The target was a low molecular weight protein arginine phosphatase from Caldalkalibacillus, and the binder was a 79-residue helical minibinder.

Target sequence: MKHILFVCTGNTCRSPLAESLLRHKAPELFHVQSAGIAAVEGGAAAEHVQRLLAEQGVQLDHQSQNVSPELMEWADLILTMTAAHQAILQDMYPEKKDTIYPLKKYVDPNCEQVNIMDPFGGDYHIYKFTMEEIDALLEQLKAKHMDE

Starting binder: GLSPEERFERAIRRFAERFFRNDPEFRSRAYRYLEEGDLEAAFDLVFFYARRRYGESSPEYRELYEEVYRRYREYRRSQ

Here is the predicted structure of the unmutated complex.
């Protein structure tokens, strides 16, 4: 089973959505965690994230955490929400360089818009749009690993 | 007065100048992000460096958190 680490800035919006959705879709294929570049340790996911996942019947069990050497070693594949996240992690963890990809680029190498927009501070509709974008990418991720 | 974006950028610059004074690779990268207007990337770099260099329990990290993270939240809410 492949270990996936999703990374965003705060570990309250994008990466908890990705973590929870992928765990729900394909628990037989992946062990999933998420982390932030600048998280408040032990914090909850954003309220809109909690509401959206509840509406989808998706279990959320989340405490925000920062990227750490232990998490980076644990992960087989690190999927970031932005290209900047990738670059920072590659610089800090050069030995893991070839396992770090923006999620969009990993599932669609031809994509031109690599970043997933941070919904932080936005309303329910902005969060829902972000969740739907991530959900579609995770369907592609699941399919990519089933056909390998 | 200054906009939330300008206050956030100023806070990032202050800490980048202080933390990267003797680390030209990180200083150059931070200034590149700032010149490009990628404030989220500059923010990510400063916090990651501070956590790794000083630790989450350090006075340096706490000061950064109290001054820059608050500005980040204000900036994001204003977009």
């Amino acid at each position: 089973m492949k270990h996936i680490l999703f990374v965003c800035t705060g570990n309250t919006c994008r990466s908890p959505l990705a973590e929870s959705l992928l765990r729900h879709k394909a628990p037989e294929l992946f062990h999933v965690q998420s982390a932030g570049i600048a998280a408040v340790e032990g914090g909850a996911a954003a309220e809109h994230v909690q509401r959206l996942l509840a509406e989808q019947g998706v279990q959320l069990d989340h405490q925000s955490q920062n990227v750490s050497p232990e998490l980076m070693e644990w992960a087989d594949l690190i999927l970031t929400m932005t290209a900047a996240h990738q670059a920072i992690l590659q610089d800090m963890y050069p030995e893991k360089k070839d396992t770090i990809y923006p999620l969009k680029k990993y599932v669609d190498p031809n994509c031109e818009q690599v970043n997933i927009m941070d919904p932080f501070g936005g309303d329910y509709h902005i969060y829902k749009f972000t969740m739907e974008e991530i959900d579609a990418l995770l369907e592609q991720l699941k399919a990519k690993h089933m056909d390998e | 007065g200054l906009s939330p974006e300008e206050r956030f950028e100023r806070a990032i610059r202050r800490f980048a100048e202080r933390f990267f004074r003797n680390d030209p690779e990180f200083r150059s990268r931070a200034y590149r992000y700032l010149e490009e207007g990628d404030l989220e990337a500059a923010f990510d770099l400063v916090f990651f460096y501070a956590r790794r260099r000083y630790g989450e329990s350090s006075p340096e990290y706490r000061e950064l958190y109290e001054e820059v993270y608050r500005r980040y939240r204000e900036y994001r809410r204003s977009q």

The site on the target included Thr9 and nearby Arg14, a nonpolar loop from Ile37 to Val40, Asn66 and Val67, a helix bearing Ile88, Asp91 and Met92, and a loop with Asp118 and Phe120. All structures and outcomes here were computed, not measured. Each design was made by editing the running best, initially the starting binder.

The first design changed glutamate 40 to threonine and arginine 77 to tyrosine. Binder Glu40 had hydrogen-bonded to target Thr9 and formed a salt bridge with Arg14, while Arg77 had grazed target Gly121. In simulations of the complex, the variant was predicted to bind less favorably than the running best. It had no reliable placement. Threonine lacks the charge to pair with Arg14, but either edit could have been responsible.

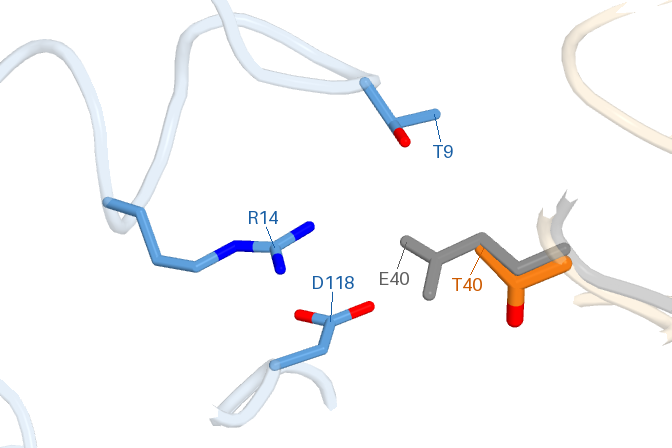
Glutamate 40 to threonine near target Thr9, Arg14 and Asp118, with the old side chain gray, the new one orange and target residues blue. Dashes in these pictures mark polar contacts in a single prediction; the text goes by what most predictions agree on, which may be fewer bonds.

Next came leucine 45 to glutamate and arginine 52 to methionine. The old residues had rested against target Ile88 and Met92, respectively. The edits left predicted affinity about unchanged, and neither was kept. Glu45 only brushed Ile88 and Met52 made no lasting contact, suggesting that the original packing was not essential.

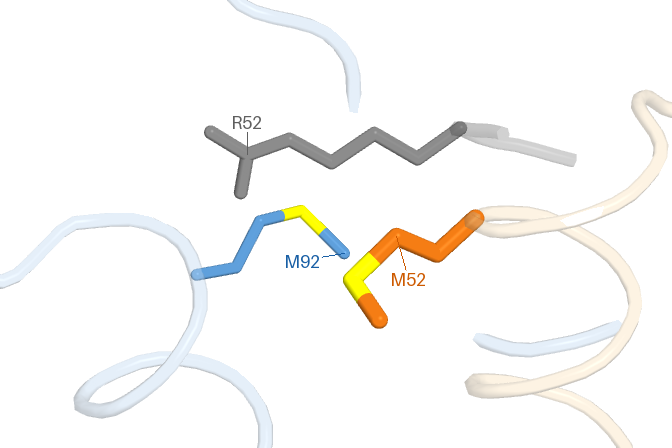
Arginine 52 to methionine, with target Met92.

Another design combined phenylalanine 8 to arginine with tyrosine 65 to phenylalanine. Binder Phe8 had no stable target contact, and Tyr65 had lain against target Val40. The prediction, in short, was no real change, so the running best stood. Phe65 touched target Ala38 and Val40, and Arg8 remained off the interface. The tyrosine hydroxyl appeared dispensable.

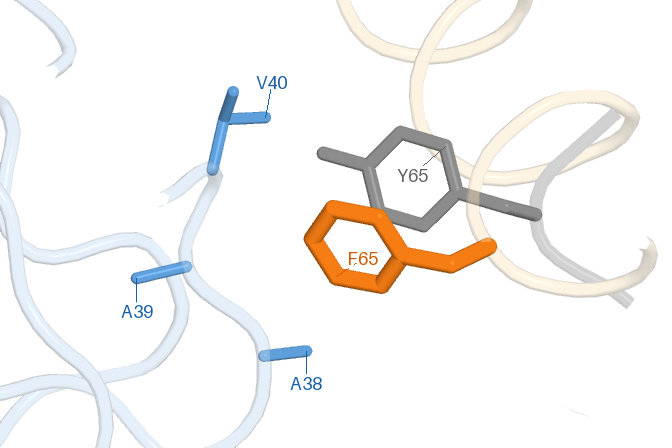
Tyrosine 65 to phenylalanine, with target Ala38, Ala39 and Val40.

Glutamate 40 to lysine was paired with aspartate 44 to asparagine. Both acids had hydrogen-bonded to target Thr9, with Glu40 also pairing with Arg14 and Asp44 lying against Ile37. The variant was expected to bind less tightly than the running best. Its position was uncertain. Lysine would face a like charge in Arg14, although neutralizing Asp44 may also have mattered.

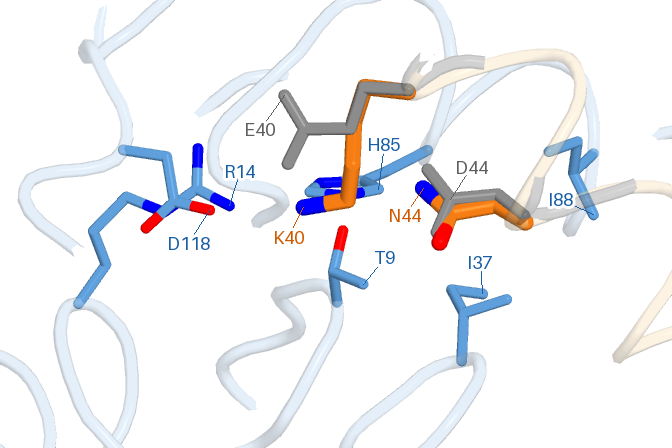
Aspartate 44 to asparagine and glutamate 40 to lysine, laid onto the earlier pose, with target Thr9, Arg14 and Ile37.

Tyrosine 65 to lysine, made alone, replaced the ring beside target Val40. My read of the prediction was a gain in affinity, and this became the running best. Lys65 merely skimmed target Ala39. Elsewhere, binder Tyr49 gained a hydrogen bond to target Asp91 and contact with Met92, and binder Tyr69 bonded to the backbone of target Ala38. Although some other contacts were lost, removing the ring may have let the binder settle better.

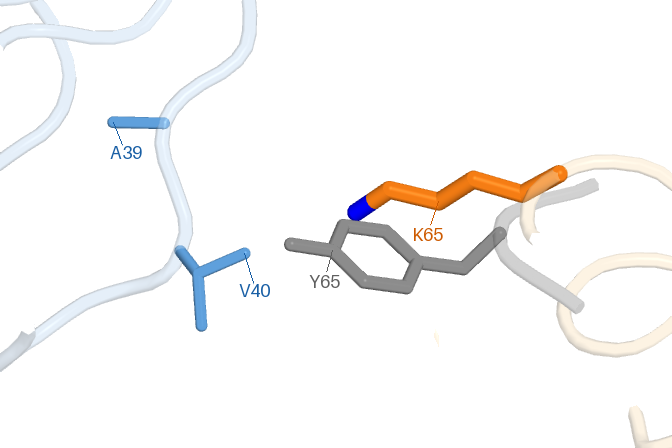
Tyrosine 65 to lysine, with target Ala39 and Val40.

The following design changed arginine 51 to isoleucine and arginine 76 to histidine. Arg51 had leaned on target Asn66, and Arg76 had touched target Phe120 and hydrogen-bonded to the Asp118 backbone. The modelled complex was far less favorable than the running best. No dependable arrangement emerged. Both replacements were shorter and largely uncharged, so either might have fallen short of its partners.

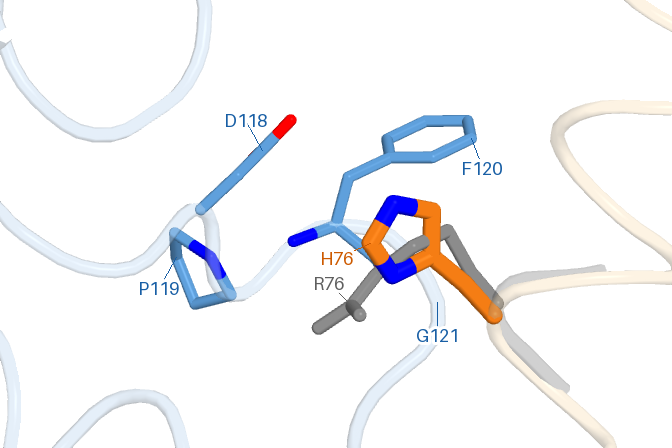
Arginine 76 to histidine, with target Asp118, Pro119 and Phe120.

Aspartate 44 to histidine replaced a residue that hydrogen-bonded to target Thr9 and His85 and sat against Ile37. This edit decreased predicted affinity. The binder could not be placed with confidence. A bulky ring probably could not reproduce the compact carboxylate's bonds in this space.

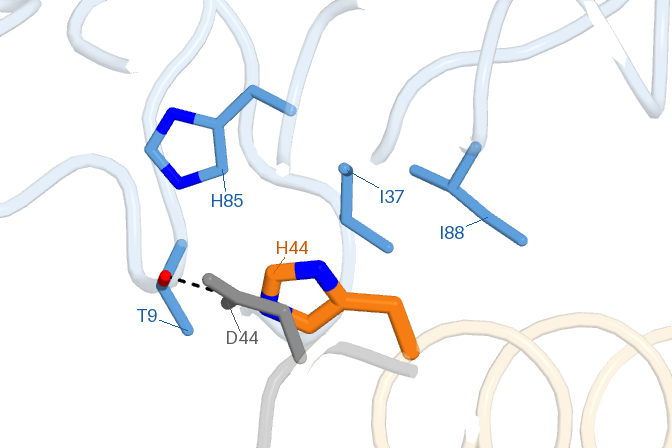
Aspartate 44 to histidine, with target Thr9, Ile37 and His85.

Phenylalanine 43 to tyrosine came with arginine 51 to glutamate. Phe43 had pressed against target Thr9, and Arg51 against target Asn66. Introducing the pair lowered computed affinity. With the binding geometry unresolved, I could not separate the cost of a possibly buried hydroxyl from that of the charge reversal.

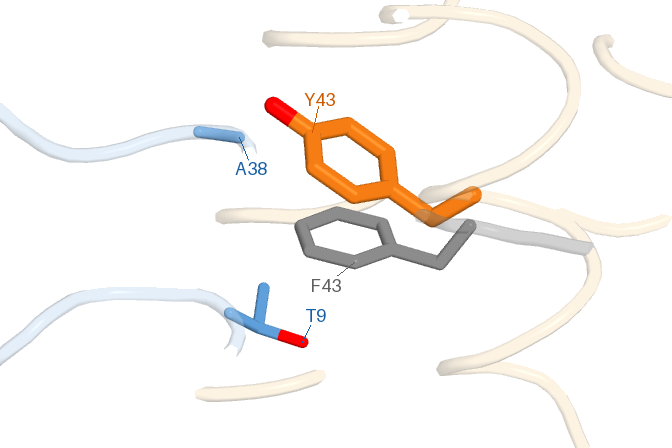
Phenylalanine 43 to tyrosine, with target Thr9 and Ala38.

Glutamate 40 to aspartate and aspartate 44 to threonine altered the acids that engaged target Thr9, Arg14 and His85. The predicted result was much worse binding. No trustworthy complex was found. Aspartate kept the charge at 40 with less reach, while threonine removed it at 44, and either could have disrupted the polar network.

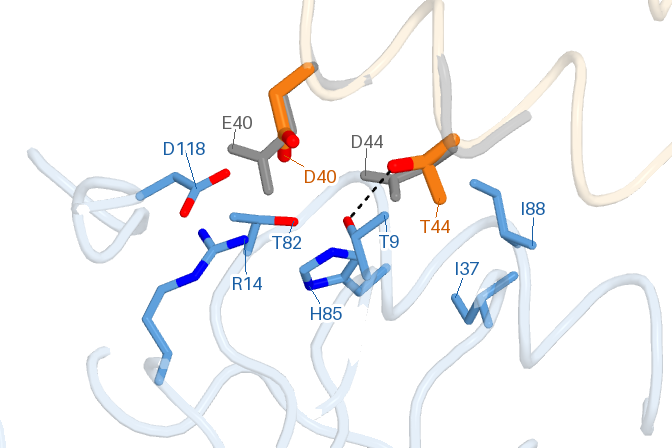
Aspartate 44 to threonine and glutamate 40 to aspartate, with target Thr9, Arg14 and His85.

Aspartate 38 to tyrosine accompanied glutamate 40 to glutamine. Binder Asp38, in a loop, had lightly touched target Asn115, while Glu40 had engaged target Thr9 and Arg14. The variant was expected to bind far less tightly than the running best. Its placement was doubtful. Glutamine keeps glutamate's shape but cannot form a salt bridge, which was a plausible cause, as was the new ring in the loop.

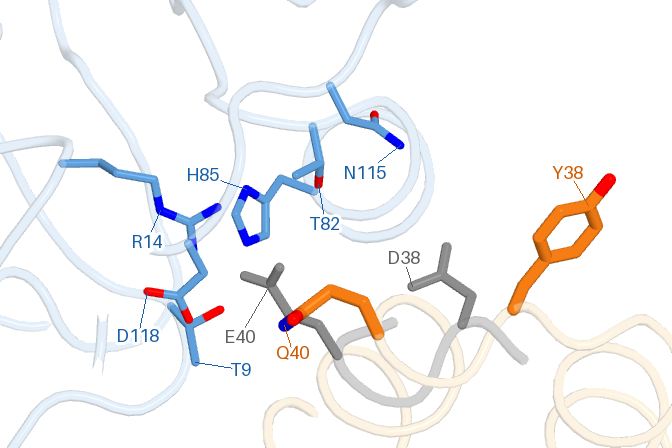
Glutamate 40 to glutamine and aspartate 38 to tyrosine, with target Thr9, Arg14 and Asn115.

Arginine 77 to leucine changed a fourth-helix residue that just reached target Gly121. I read the prediction as a loss in affinity. The model gave no convincing orientation, and so faint a contact did not explain the result. The earlier tyrosine here had also been part of a less favorable design.

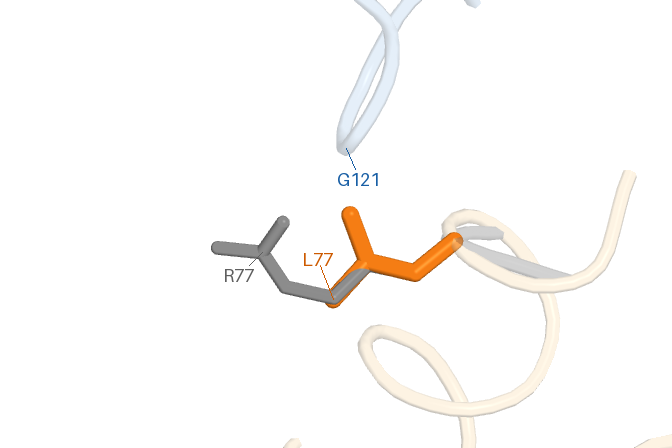
Arginine 77 to leucine, laid onto the earlier pose, with target Gly121.

Glutamate 40 to leucine was combined with phenylalanine 47 to tryptophan. Glu40 had bonded to target Thr9 and Arg14, and Phe47 had brushed target Ala38. In simulations, the variant was predicted to bind far less favorably than the running best. It lacked a credible placement. Leucine could make neither polar interaction, and tryptophan may have crowded the target loop.

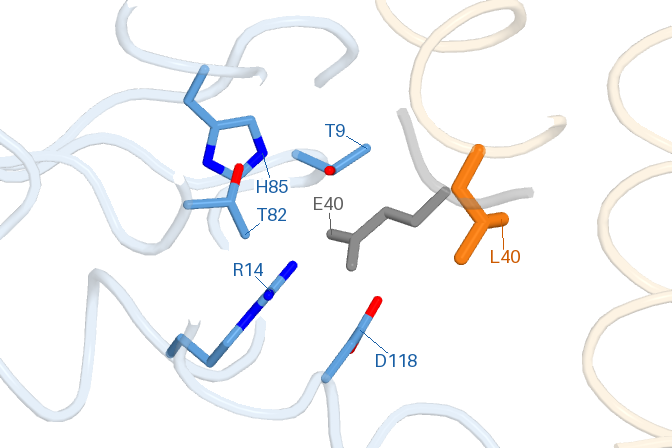
Glutamate 40 to leucine, with target Thr9, Arg14 and Asp118.

Phenylalanine 20 to isoleucine and arginine 27 to phenylalanine altered the binder's first and second helices, at residues with no persistent target contact. The pair decreased predicted affinity. The complex was poorly defined, and interface contacts offered no explanation. The binder's own fold may have been disturbed.

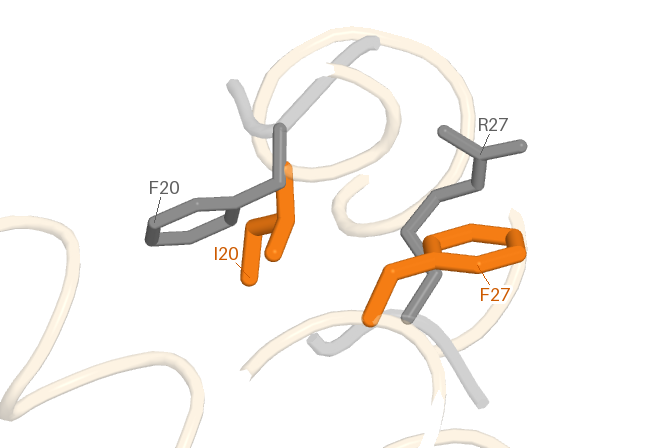
Phenylalanine 20 to isoleucine and arginine 27 to phenylalanine, with no target residue close enough to draw.

Phenylalanine 48 to arginine replaced a third-helix ring nestled against target Ile37, Ile88 and Met92. The edit sharply lowered computed affinity. No reliable binding mode remained. Burying a charge among these nonpolar side chains was probably costly.

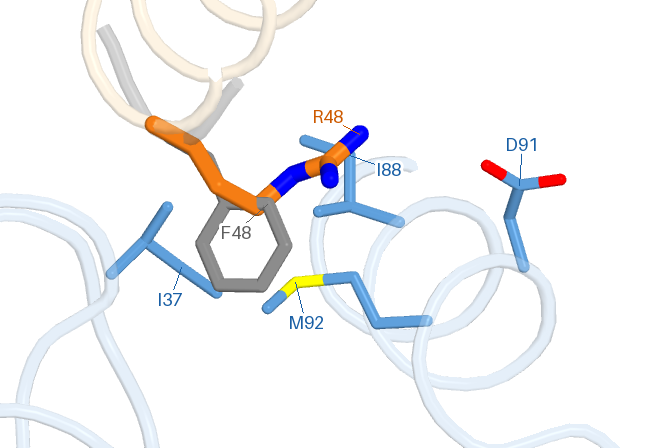
Phenylalanine 48 to arginine, with target Ile37, Ile88 and Met92.

Phenylalanine 26 to arginine was paired with phenylalanine 48 to isoleucine. Phe26 had no steady target contact in the running best, while Phe48 occupied the patch of target Ile37, Ile88 and Met92. The prediction was much better binding, and both edits were carried forward. Arg26 formed a salt bridge with target Asp91 and lay along Met92. Ile48 kept contact with Ile37 and Met92, and binder Tyr33 now met target Ile88, though binder Tyr49 lost its bond to Asp91. The new charge pair, the smaller hydrophobe or both could have produced the gain.

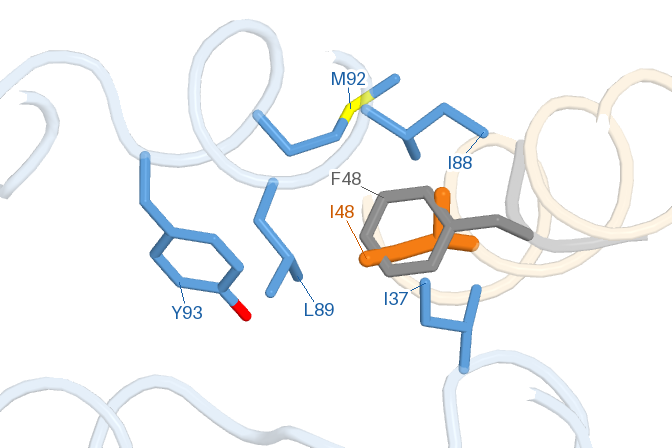
Phenylalanine 48 to isoleucine, with target Ile37, Ile88 and Met92.

Aspartate 44 to glutamate came with phenylalanine 47 to tyrosine. Asp44 had bonded to target Thr9 and His85, and Phe47 had rested on target Ala38. The variant was expected to bind far less tightly than the running best. The binder shifted, with Tyr47 now against Thr9. Glu44 kept the hydrogen bonds and paired with target Arg14, but binder Glu40 lost its bonds to Thr9 and Arg14. The larger side chains had apparently gained contacts at the expense of the original fit.

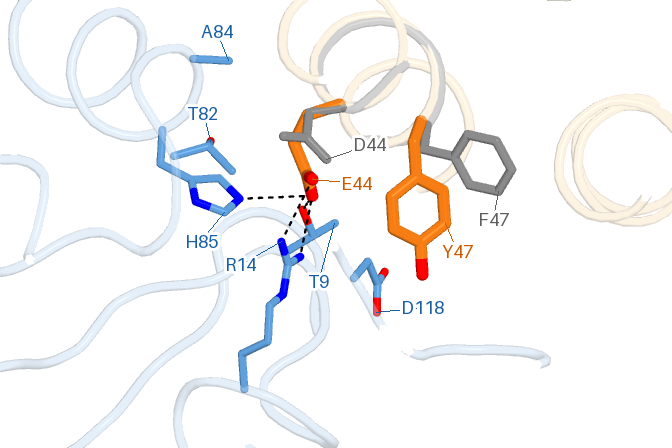
Aspartate 44 to glutamate and phenylalanine 47 to tyrosine, with the old binder laid onto the new pose and target Thr9, Arg14 and His85 drawn.

Leucine 45 to alanine was combined with arginine 51 to lysine. Leu45 had touched target Ile88, and Arg51 had hydrogen-bonded to target Asn66 and the Ile37 backbone. My read of the computation was a large loss in affinity. Placement was unreliable. Lysine keeps the charge but lacks arginine's broad array of hydrogen-bond donors. Earlier tolerance of glutamate at 45 made me suspect position 51, without clearing the alanine.

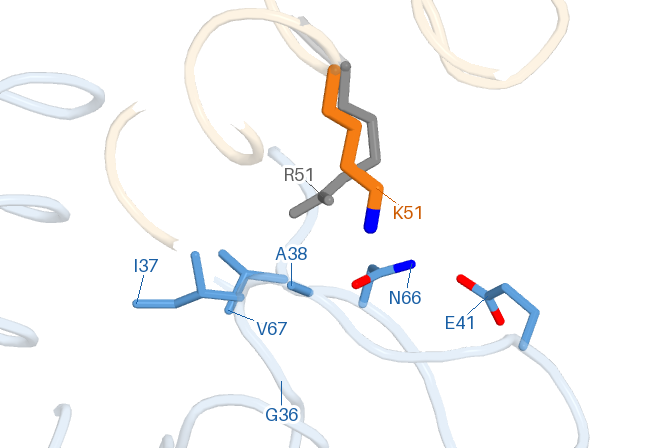
Arginine 51 to lysine, laid onto the earlier pose, with target Ile37, Asn66 and Val67.

Glutamate 40 to valine accompanied arginine 76 to tyrosine. Glu40 had formed a salt bridge with target Arg14, and Arg76 had formed one with target Asp118 while lying against Phe120. The variant's modelled binding was far less favorable than that of the running best. It had no well-supported position. Neither replacement could keep its charge pairing, a likely cost that I could not apportion.

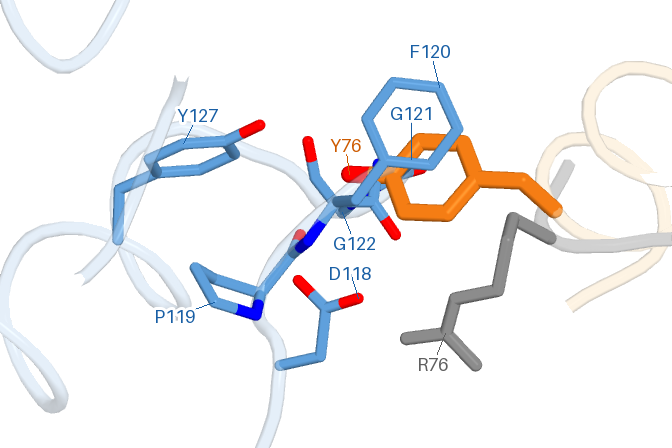
Arginine 76 to tyrosine, laid onto the earlier pose, with target Asp118 and Phe120.

Phenylalanine 47 to serine was paired with arginine 73 to glutamate. Phe47 had sat against target Ala38, and Arg73 had grazed target Phe120. The pair increased predicted affinity, and both edits were kept. Ser47 lightly touched target Ile37 and Ala38, and Glu73 still grazed Phe120. Binder Tyr69 gained packing against Ala38, while binder Glu40 lost its hydrogen bond to target Thr9. A smaller residue at 47 may have made room for the loop, consistent with the results for larger rings, but Glu73 could also have contributed.

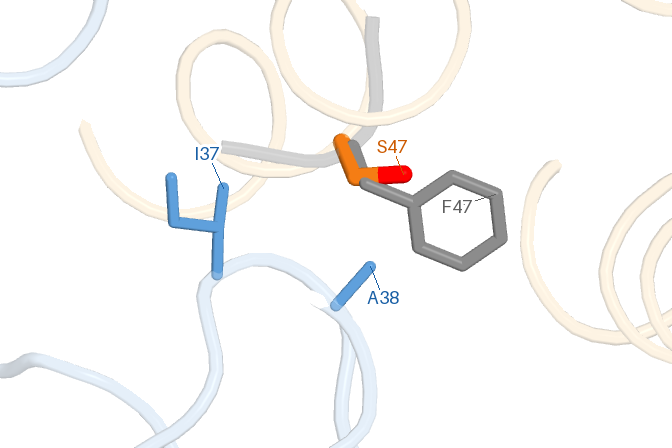
Phenylalanine 47 to serine, with target Ile37 and Ala38.

That design was the best overall, with a confidently modelled interface and predicted binding far better than the start's. It carried tyrosine 65 to lysine, phenylalanine 26 to arginine, phenylalanine 48 to isoleucine, phenylalanine 47 to serine and arginine 73 to glutamate.

Final binder: GLSPEERFERAIRRFAERFFRNDPERRSRAYRYLEEGDLEAAFDLVSIYARRRYGESSPEYRELKEEVYRRYEEYRRSQ

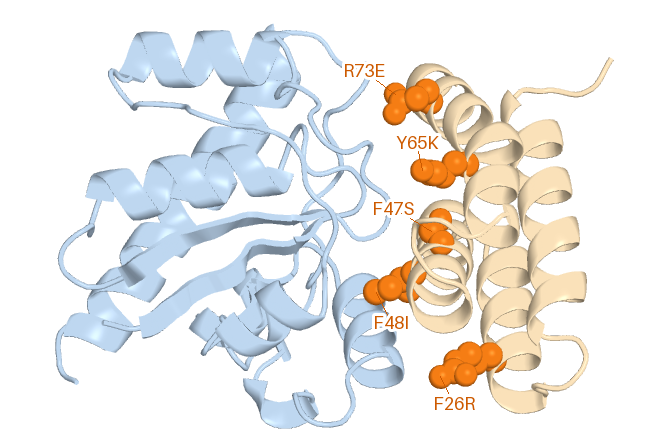
The whole final complex, with the target pale blue, the binder pale orange and side chains that differ from the start as orange spheres.

For this target, the predictions favored a third helix with polar anchors around a nonpolar center. Binder Glu40 paired with target Arg14, binder Asp44 hydrogen-bonded to target Thr9, and binder Arg51 bonded to target Asn66 and the backbone of Ile37 and Val67. Every design altering one of these anchors fared worse, even with charge preserved, though only Asp44 was changed alone. Binder position 48 called for a hydrophobe against target Ile37 and Met92, with isoleucine sufficient.

On the flanks, the predictions favored binder arginines at 26 and 29 facing target Asp91, and at 76 and 77 by target Asp118 and Phe120. Binder Tyr33, Phe43, Tyr49, Tyr69 and Tyr72 supplied aromatic packing, while beside the target's Ile37 to Val40 loop the preferred designs had lysine at 65 and serine at 47 in place of rings. The models argued against a charge at 48, a bulkier residue at 44 and, less certainly, larger rings at 47 or casual changes to residues that seemed to touch little.